Side-chain preferences of a minibinder against ThiS

The target is ThiS, a sulfur carrier protein from Bacillales: MNIKVNEETMDVPADLKTIEDFRVHFNLAEKKAMIEHNEVALKPEEYEQTALAEGDQILVMRFVGGG

The starting design is an 85-residue minibinder: SRREELRRELRMAAIVYIRFRRRFGEGESAREFDEQFFLYLINIMEYFGASVEEAREIAEKGFNEENRRVILNFLEKYEKWLASQ

Backbone model:
């Protein structure tokens, strides 16, 4: 499944169903990461109920590096 | 190149700030968000080994007015923070 994350197209597992699944996949679940899904800013209670689909656009504040 | 990657990350950081910051208005949540964004800017600057001068030049030459203002404002804070170390 192809989605756009911060203007970068990514191929993610097709079994990611929701924005919460996306957060877990990218190790964001324990951080105060802010997420915008298709130009809608999400509150934490909306993550499990917001579907992730082919061609979705996600904007997220994520730290660079990791070394 | 490193400079082009730095430019891309700073531009994205500004876009993220503008999109999220409008949702907080004024108050403690806004201050907390600004503090988190400042840590994010520090992370970018340290990861790329960037100077304030280099980042300022990138924002002044390549960004639209909104993105430039965000980056320049936080770079001023970063410069003061560096001086206080």
């Amino acid at each position: 499944m192809n989605i756009k994350v911060n203007e970068e197209t990514m191929d993610v597992p097709a079994d990611l169903k929701t924005i919460e699944d996306f957060r877990v996949h990218f190790n964001l679940a324990e951080k105060k990461a802010m997420i915008e899904h298709n130009e809608v800013a999400l509150k934490p209670e909306e993550y499990e109920q917001t579907a992730l689909a082919e061609g979705d656009q996600i904007l997220v504040m994520r730290f660079v590096g990791g070394g | 190149s490193r400079r082009e990657e730095l430019r891309r990350e700073l531009r994205m950081a500004a876009i993220v700030y503008i999109r999220f910051r409008r949702r907080f208005g004024e108050g403690e949540s806004a201050r907390e968000f600004d503090e988190q964004f400042f840590l994010y800017l520090i992370n970018i600057m340290e990861y790329f080994g960037a100077s304030v001068e280099e980042a300022r030049e990138i924002a002044e030459k390549g960004f639209n007015e909104e993105n430039r203002r965000v980056i320049l404002n936080f770079l001023e804070k970063y410069e003061k923070w560096l001086a206080s170390q």

The site on ThiS is mostly strands and loops. Target Met34, Leu59 and Met61 form a hydrophobic patch on the strands, with Glu36 alongside, and the surrounding loops supply Asn6, Glu7, Ala41 and the stretch from Arg62 to Gly65. The binder's first helix lies across the strands, while its second mainly meets target Met61 through Gly65. Nothing here is measured in a lab: every structure and outcome is a computational prediction. Each trial makes one mutation in the best design so far, the incumbent, and is judged against it.

Trial 1 changes valine 16 to tryptophan in the first helix, where the valine rests against target Leu59 and Met61. The mutation is computed to be unfavorable. No reliable bound arrangement emerges, so there are no new contacts to read, though the indole may simply be too large for the space.

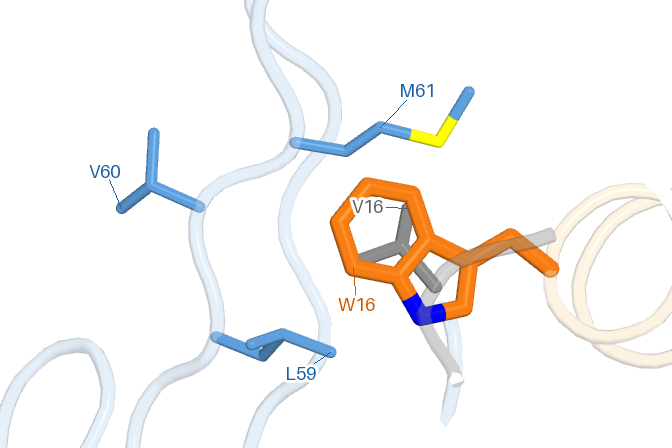
Valine 16 (gray) to tryptophan (orange), with target Leu59, Val60 and Met61 in blue. These views use one predicted model apiece and draw its polar contacts as dashes; some don't hold up in repeat predictions, and the text doesn't count them.

Trial 2 changes methionine 12 to isoleucine, a turn earlier, where the methionine lies against target Asn6 and Glu7. The result is a large predicted gain, and this variant becomes the incumbent. Ile12 keeps only the Asn6 contact, but binder Arg8 and Glu9 form salt bridges with target Glu8 and Arg62, respectively. The shorter, stiffer side chain may seat the helix so that these charges can pair.

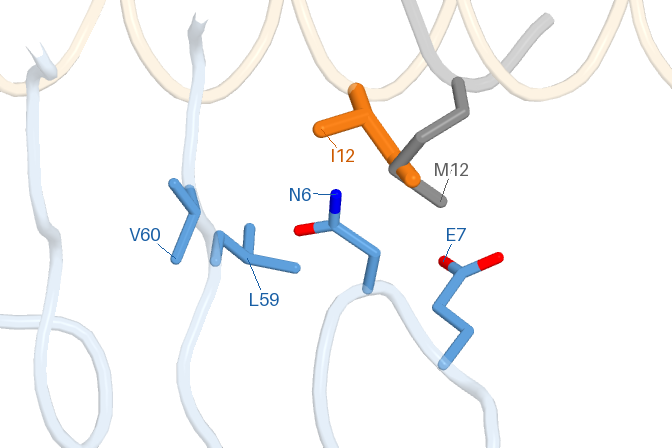
Methionine 12 to isoleucine, with target Asn6, Glu7, Leu59 and Val60.

Trial 3 changes isoleucine 15 to arginine, replacing a first-helix contact with target Leu59. Predicted affinity is far lower, and the binder can no longer be placed with confidence. A plausible cause is the cost of putting a charge against a hydrophobic surface.

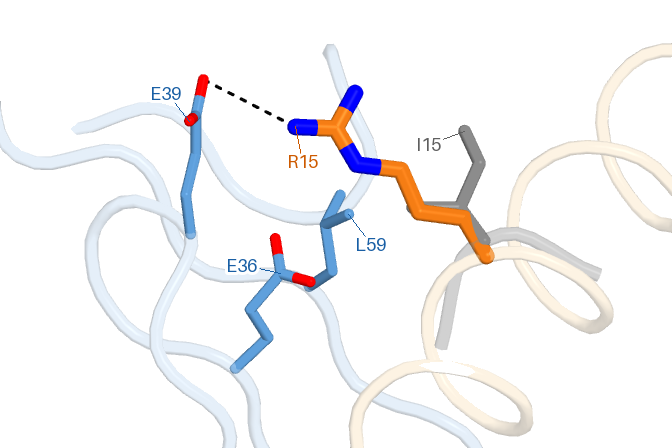
Isoleucine 15 to arginine, near target Glu36, Glu39 and Leu59.

Trial 4 moves to the second helix, changing glutamine 36 to leucine. The glutamine only grazes target Lys32, Met34 and Phe63. Computed binding is essentially unchanged, so the incumbent stays. Leucine makes fuller contact with Lys32 and Met34, while binder Arg23 stops packing against target Ala41, and the effects may offset each other.

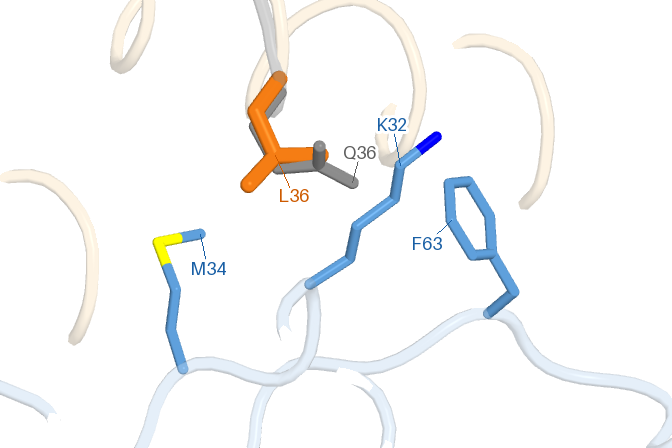
Glutamine 36 to leucine, with target Lys32, Met34 and Phe63.

Trial 5 changes phenylalanine 20 to leucine in the first helix, where the ring covers target Met34, Ile35 and Ala41. This is a predicted loss. Leucine reaches only Met34, and the binder shifts, gaining a salt bridge from its Arg23 to target Glu36 but losing the one from its Glu9 to target Arg62. The broad ring probably helps hold the helix in position.

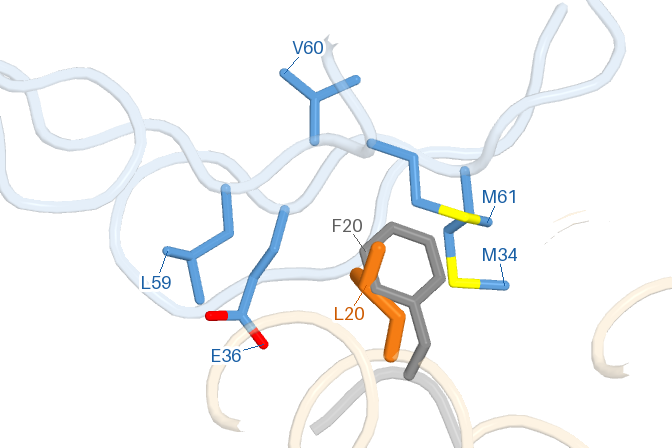
Phenylalanine 20 to leucine, with the old binder overlaid on the new pose beside target Met34, Glu36, Leu59 and Met61.

Trial 6 changes tyrosine 40 to methionine. From the second helix, the tyrosine touches target Met34, Met61, Arg62 and Phe63 and hydrogen bonds to the backbone of Lys32. Predicted affinity holds about level, and the mutation is not kept. Methionine retains Met61, Arg62 and Phe63, while binder Gln36 picks up Met34, suggesting that the hydrogen bond is dispensable if the packing survives.

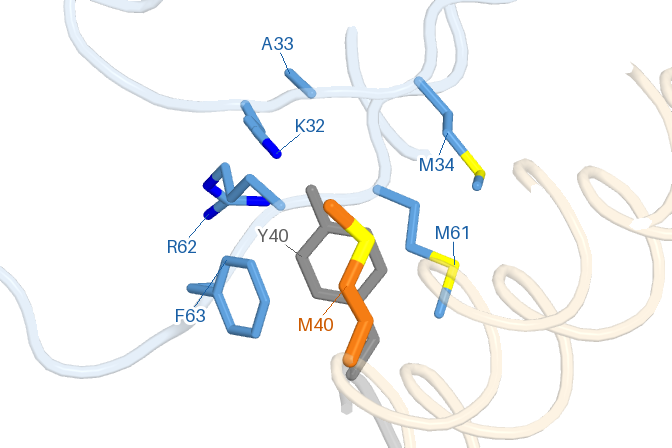
Tyrosine 40 to methionine, with target Lys32, Met34 and Met61 through Phe63.

Trial 7 changes isoleucine 12 to leucine, at the contact with target Asn6. Computed binding goes down sharply. Leucine touches both Asn6 and Leu59, but binder Ile15 loses Leu59, binder Arg8 stops packing against target Glu8, and the salt bridge to target Arg62 disappears. Since leucine and methionine both trail isoleucine, branching next to the backbone seems to be what fits here.

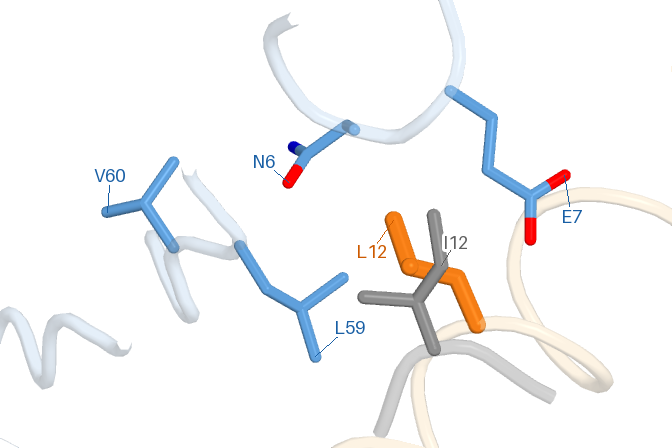
Isoleucine 12 to leucine, beside target Asn6, Glu7, Leu59 and Val60.

Trial 8 changes asparagine 43 to tyrosine in the second helix. The asparagine leans on target Phe63 and hydrogen bonds to the backbone of Val64. The change is computed to be unfavorable. Tyrosine touches both residues without making that bond, and binder Tyr40 loses its hold on target Lys32 and Met34. Extra surface apparently cannot replace a well-placed amide.

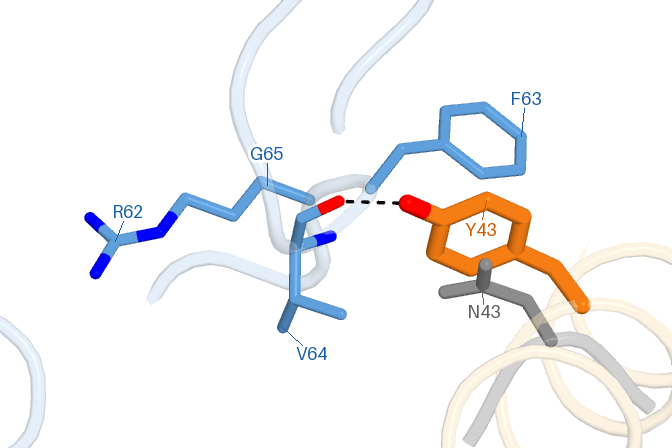
Asparagine 43 to tyrosine, with target Arg62 through Gly65.

Trial 9 changes asparagine 43 to isoleucine, again at the contact with target Phe63 and Val64. Predicted affinity is lower. Isoleucine keeps Phe63, but binder Leu39 loses its own contact with that ring. A hydrocarbon side chain cannot hydrogen bond to the target backbone, which likely loosens this end of the interface.

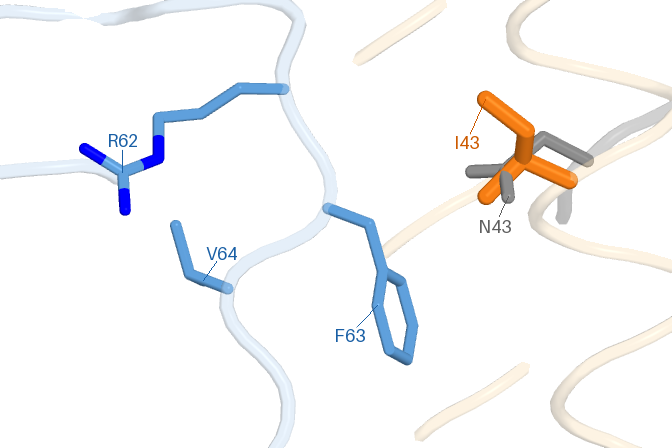
Asparagine 43 to isoleucine, with target Arg62, Phe63 and Val64.

Trial 10 changes valine 16 to threonine. In the incumbent, the valine sits among target Met34, Leu59 and Met61. The outcome is a predicted loss, with threonine touching only Met61. The two side chains are nearly the same shape, so the likely problem is a hydroxyl in nonpolar surroundings.

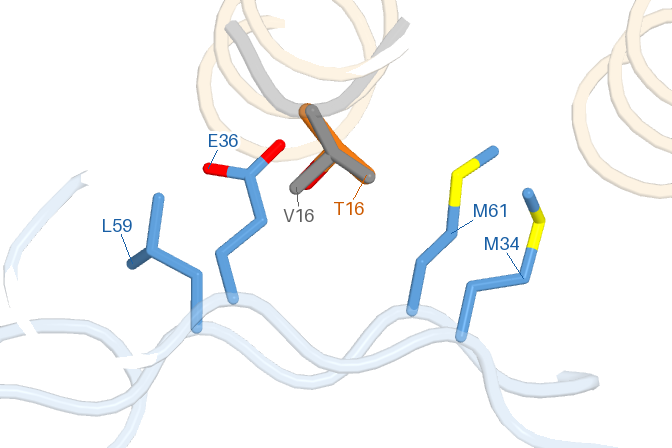
Valine 16 to threonine, with target Met34, Glu36, Leu59 and Met61.

Trial 11 changes asparagine 64 to serine, in a binder loop that makes no lasting contact with ThiS. The computed effect is neutral, and the incumbent stands. Serine does not engage the target either, which probably explains the indifference.

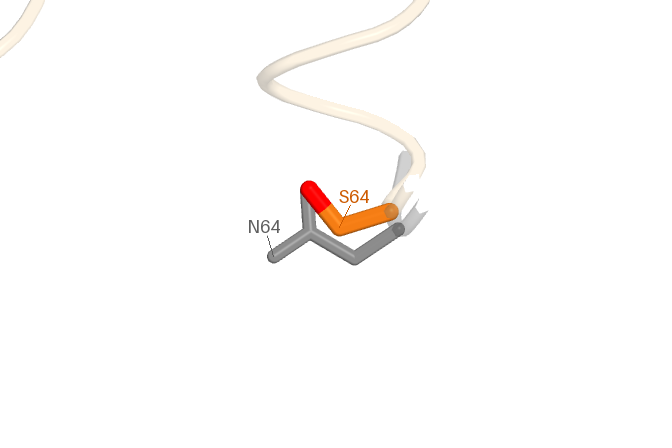
Asparagine 64 to serine, with no target residue near enough to draw.

Trial 12 changes arginine 23 to valine, late in the first helix. The arginine lies against target Ala41, hydrogen bonds to its backbone and forms a salt bridge with Glu46. Computed binding goes down. Valine merely brushes Ala41, and the binder shifts, with its Phe20 leaving Ala41 for target Glu36 and Val60. The long, charged side chain appears to act as a tether.

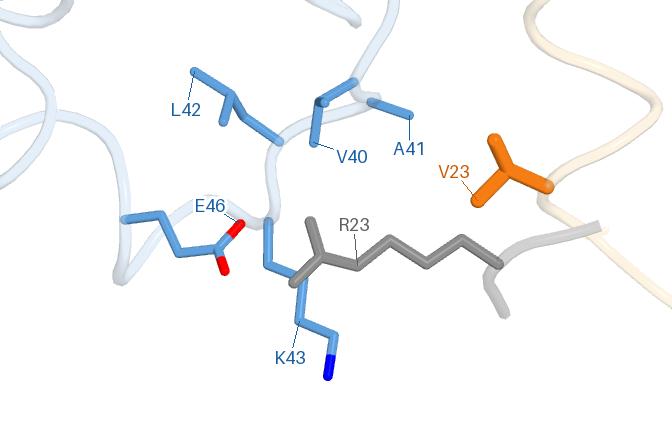
Arginine 23 to valine, with target Val40 through Lys43 and Glu46.

Trial 13 changes asparagine 43 to alanine, at the position that meets target Phe63 and the Val64 backbone. It is computed to be unfavorable. Alanine still touches Phe63 but makes no hydrogen bond. Large, branched and small replacements all lose that bond, along with the salt bridge from binder Glu9 to target Arg62, which points to the amide more than to size.

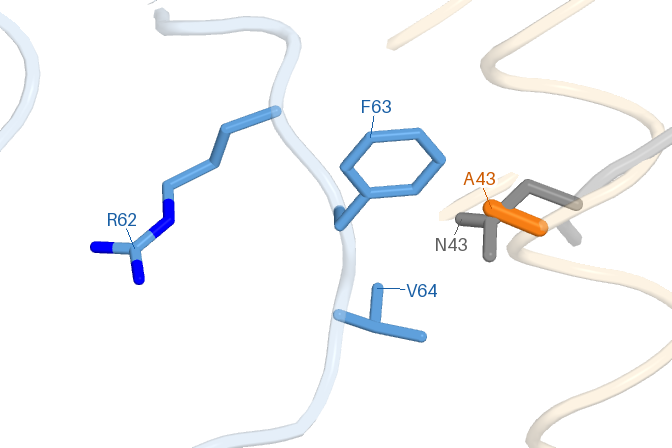
Asparagine 43 to alanine, beside target Arg62, Phe63 and Val64.

Trial 14 changes arginine 23 to threonine, replacing the side chain that reaches target Ala41 and Glu46. Predicted affinity is lower. Threonine hardly reaches Ala41, and the binder shifts, as it does with valine. Polarity alone seems insufficient without arginine's length and charge.

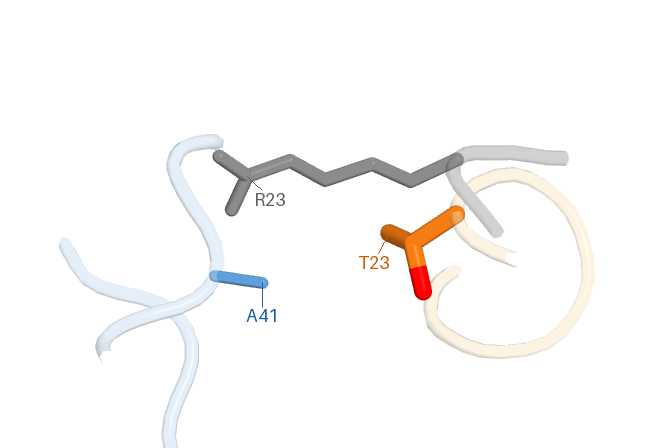
Arginine 23 to threonine, with the old binder overlaid on the new pose near target Ala41.

Trial 15 changes leucine 39 to lysine in the second helix, where the leucine rests on target Phe63. The predicted loss is large, and no dependable model of the complex results. The aromatic ring presumably needs a nonpolar partner, which a flexible, charged lysine supplies poorly.

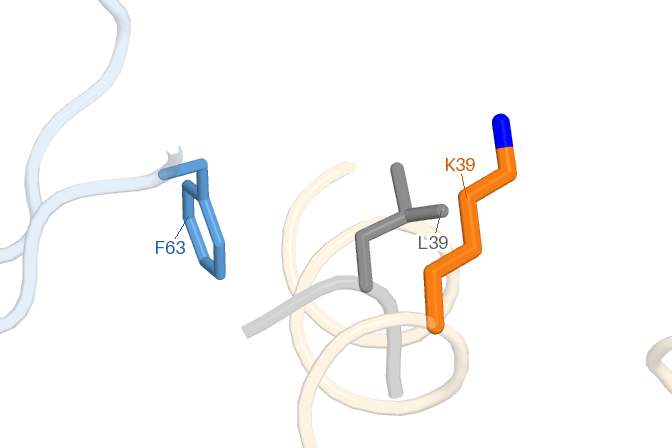
Leucine 39 to lysine, with target Phe63.

Trial 16 changes phenylalanine 33 to isoleucine, at a second-helix contact with target Met34. Computed binding goes up, and the new incumbent carries both Ile12 and Ile33. The new side chain only skims Met34, while binder Gln36 now packs against it. Removing the ring may let the helix settle better, but the contacts do not clearly explain the gain.

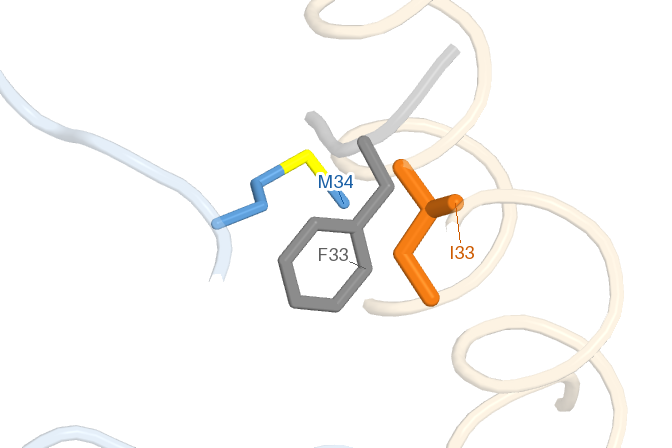
Phenylalanine 33 to isoleucine, with target Met34.

Trial 17 changes tyrosine 40 to phenylalanine. In this incumbent, the tyrosine contacts target Met34, Met61, Arg62 and Phe63 and hydrogen bonds to the backbones of Lys32 and Met61. The mutation is computed to be favorable and is carried forward. Phenylalanine gives up the hydrogen bonds, keeps the packing and also lies against Lys32. Burying the hydroxyl may cost more than its bonds return, which also fits the level result for methionine, with neither hydroxyl nor ring.

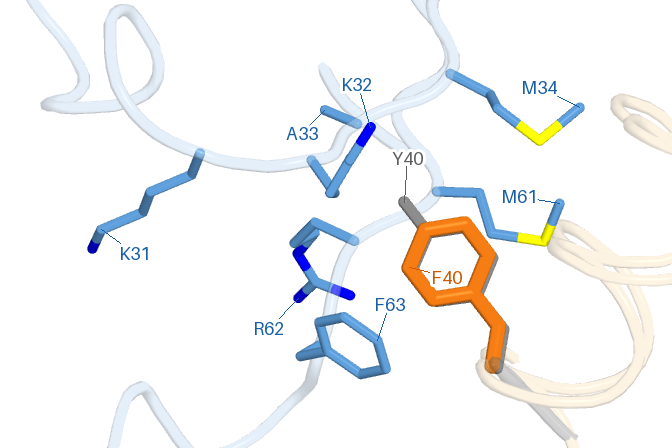
Tyrosine 40 to phenylalanine, with target Lys31 through Met34 and Met61 through Phe63.

Trial 18 changes valine 16 to leucine, over target Met34, Leu59 and Met61. This is a predicted loss. Leucine keeps Leu59 and Met61 and trades Met34 for Glu36 and Val60, while binder Ile12 and Gln36 lose target Leu59 and Met34, respectively. Together with tryptophan and threonine, it suggests a spot suited to something both small and nonpolar.

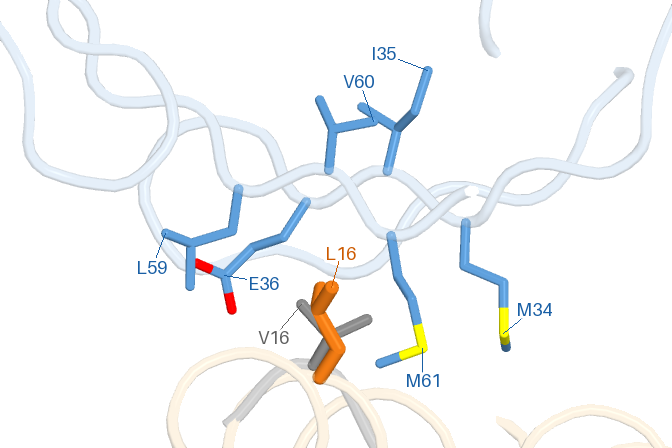
Valine 16 to leucine, with target Met34 through Glu36 and Leu59 through Met61.

The best design overall combines methionine 12 to isoleucine, phenylalanine 33 to isoleucine and tyrosine 40 to phenylalanine. Its predicted binding is far better than that of the start, and its interface is modelled with confidence.

Its sequence is: SRREELRRELRIAAIVYIRFRRRFGEGESAREIDEQFFLFLINIMEYFGASVEEAREIAEKGFNEENRRVILNFLEKYEKWLASQ

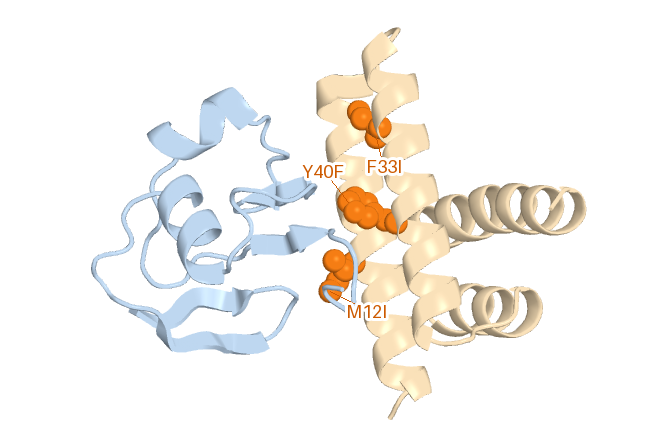
The final complex, with the target pale blue, the binder pale orange and the side chains that differ from the start as orange spheres.

Against ThiS, the predictions favor closely fitted hydrophobic side chains over the target's Met34, Leu59, Met61 and Phe63. On the binder's first helix, that means isoleucine at 12, a nonpolar residue such as isoleucine at 15, compact valine at 16 and a phenylalanine ring at 20. On the second, it means leucine at 39, phenylalanine at 40 and isoleucine in preference to phenylalanine at 33. Binder positions 36 and 64 each tolerate the one substitution tried.

Around that core, the predictions favor polar anchors with the reach to meet their partners: binder Arg23 for target Ala41 and Glu46, and binder Asn43 for the backbone of target Val64. Binder Glu9, Arg11 and Arg19 pair with target Arg62, Glu7 and Glu36 in the final model, though no trial tests them directly. The changes to avoid are positive charge at 15 or 39, extra bulk or polarity at 16, leucine at 12 or 20, a short side chain at 23 and loss of the amide at 43.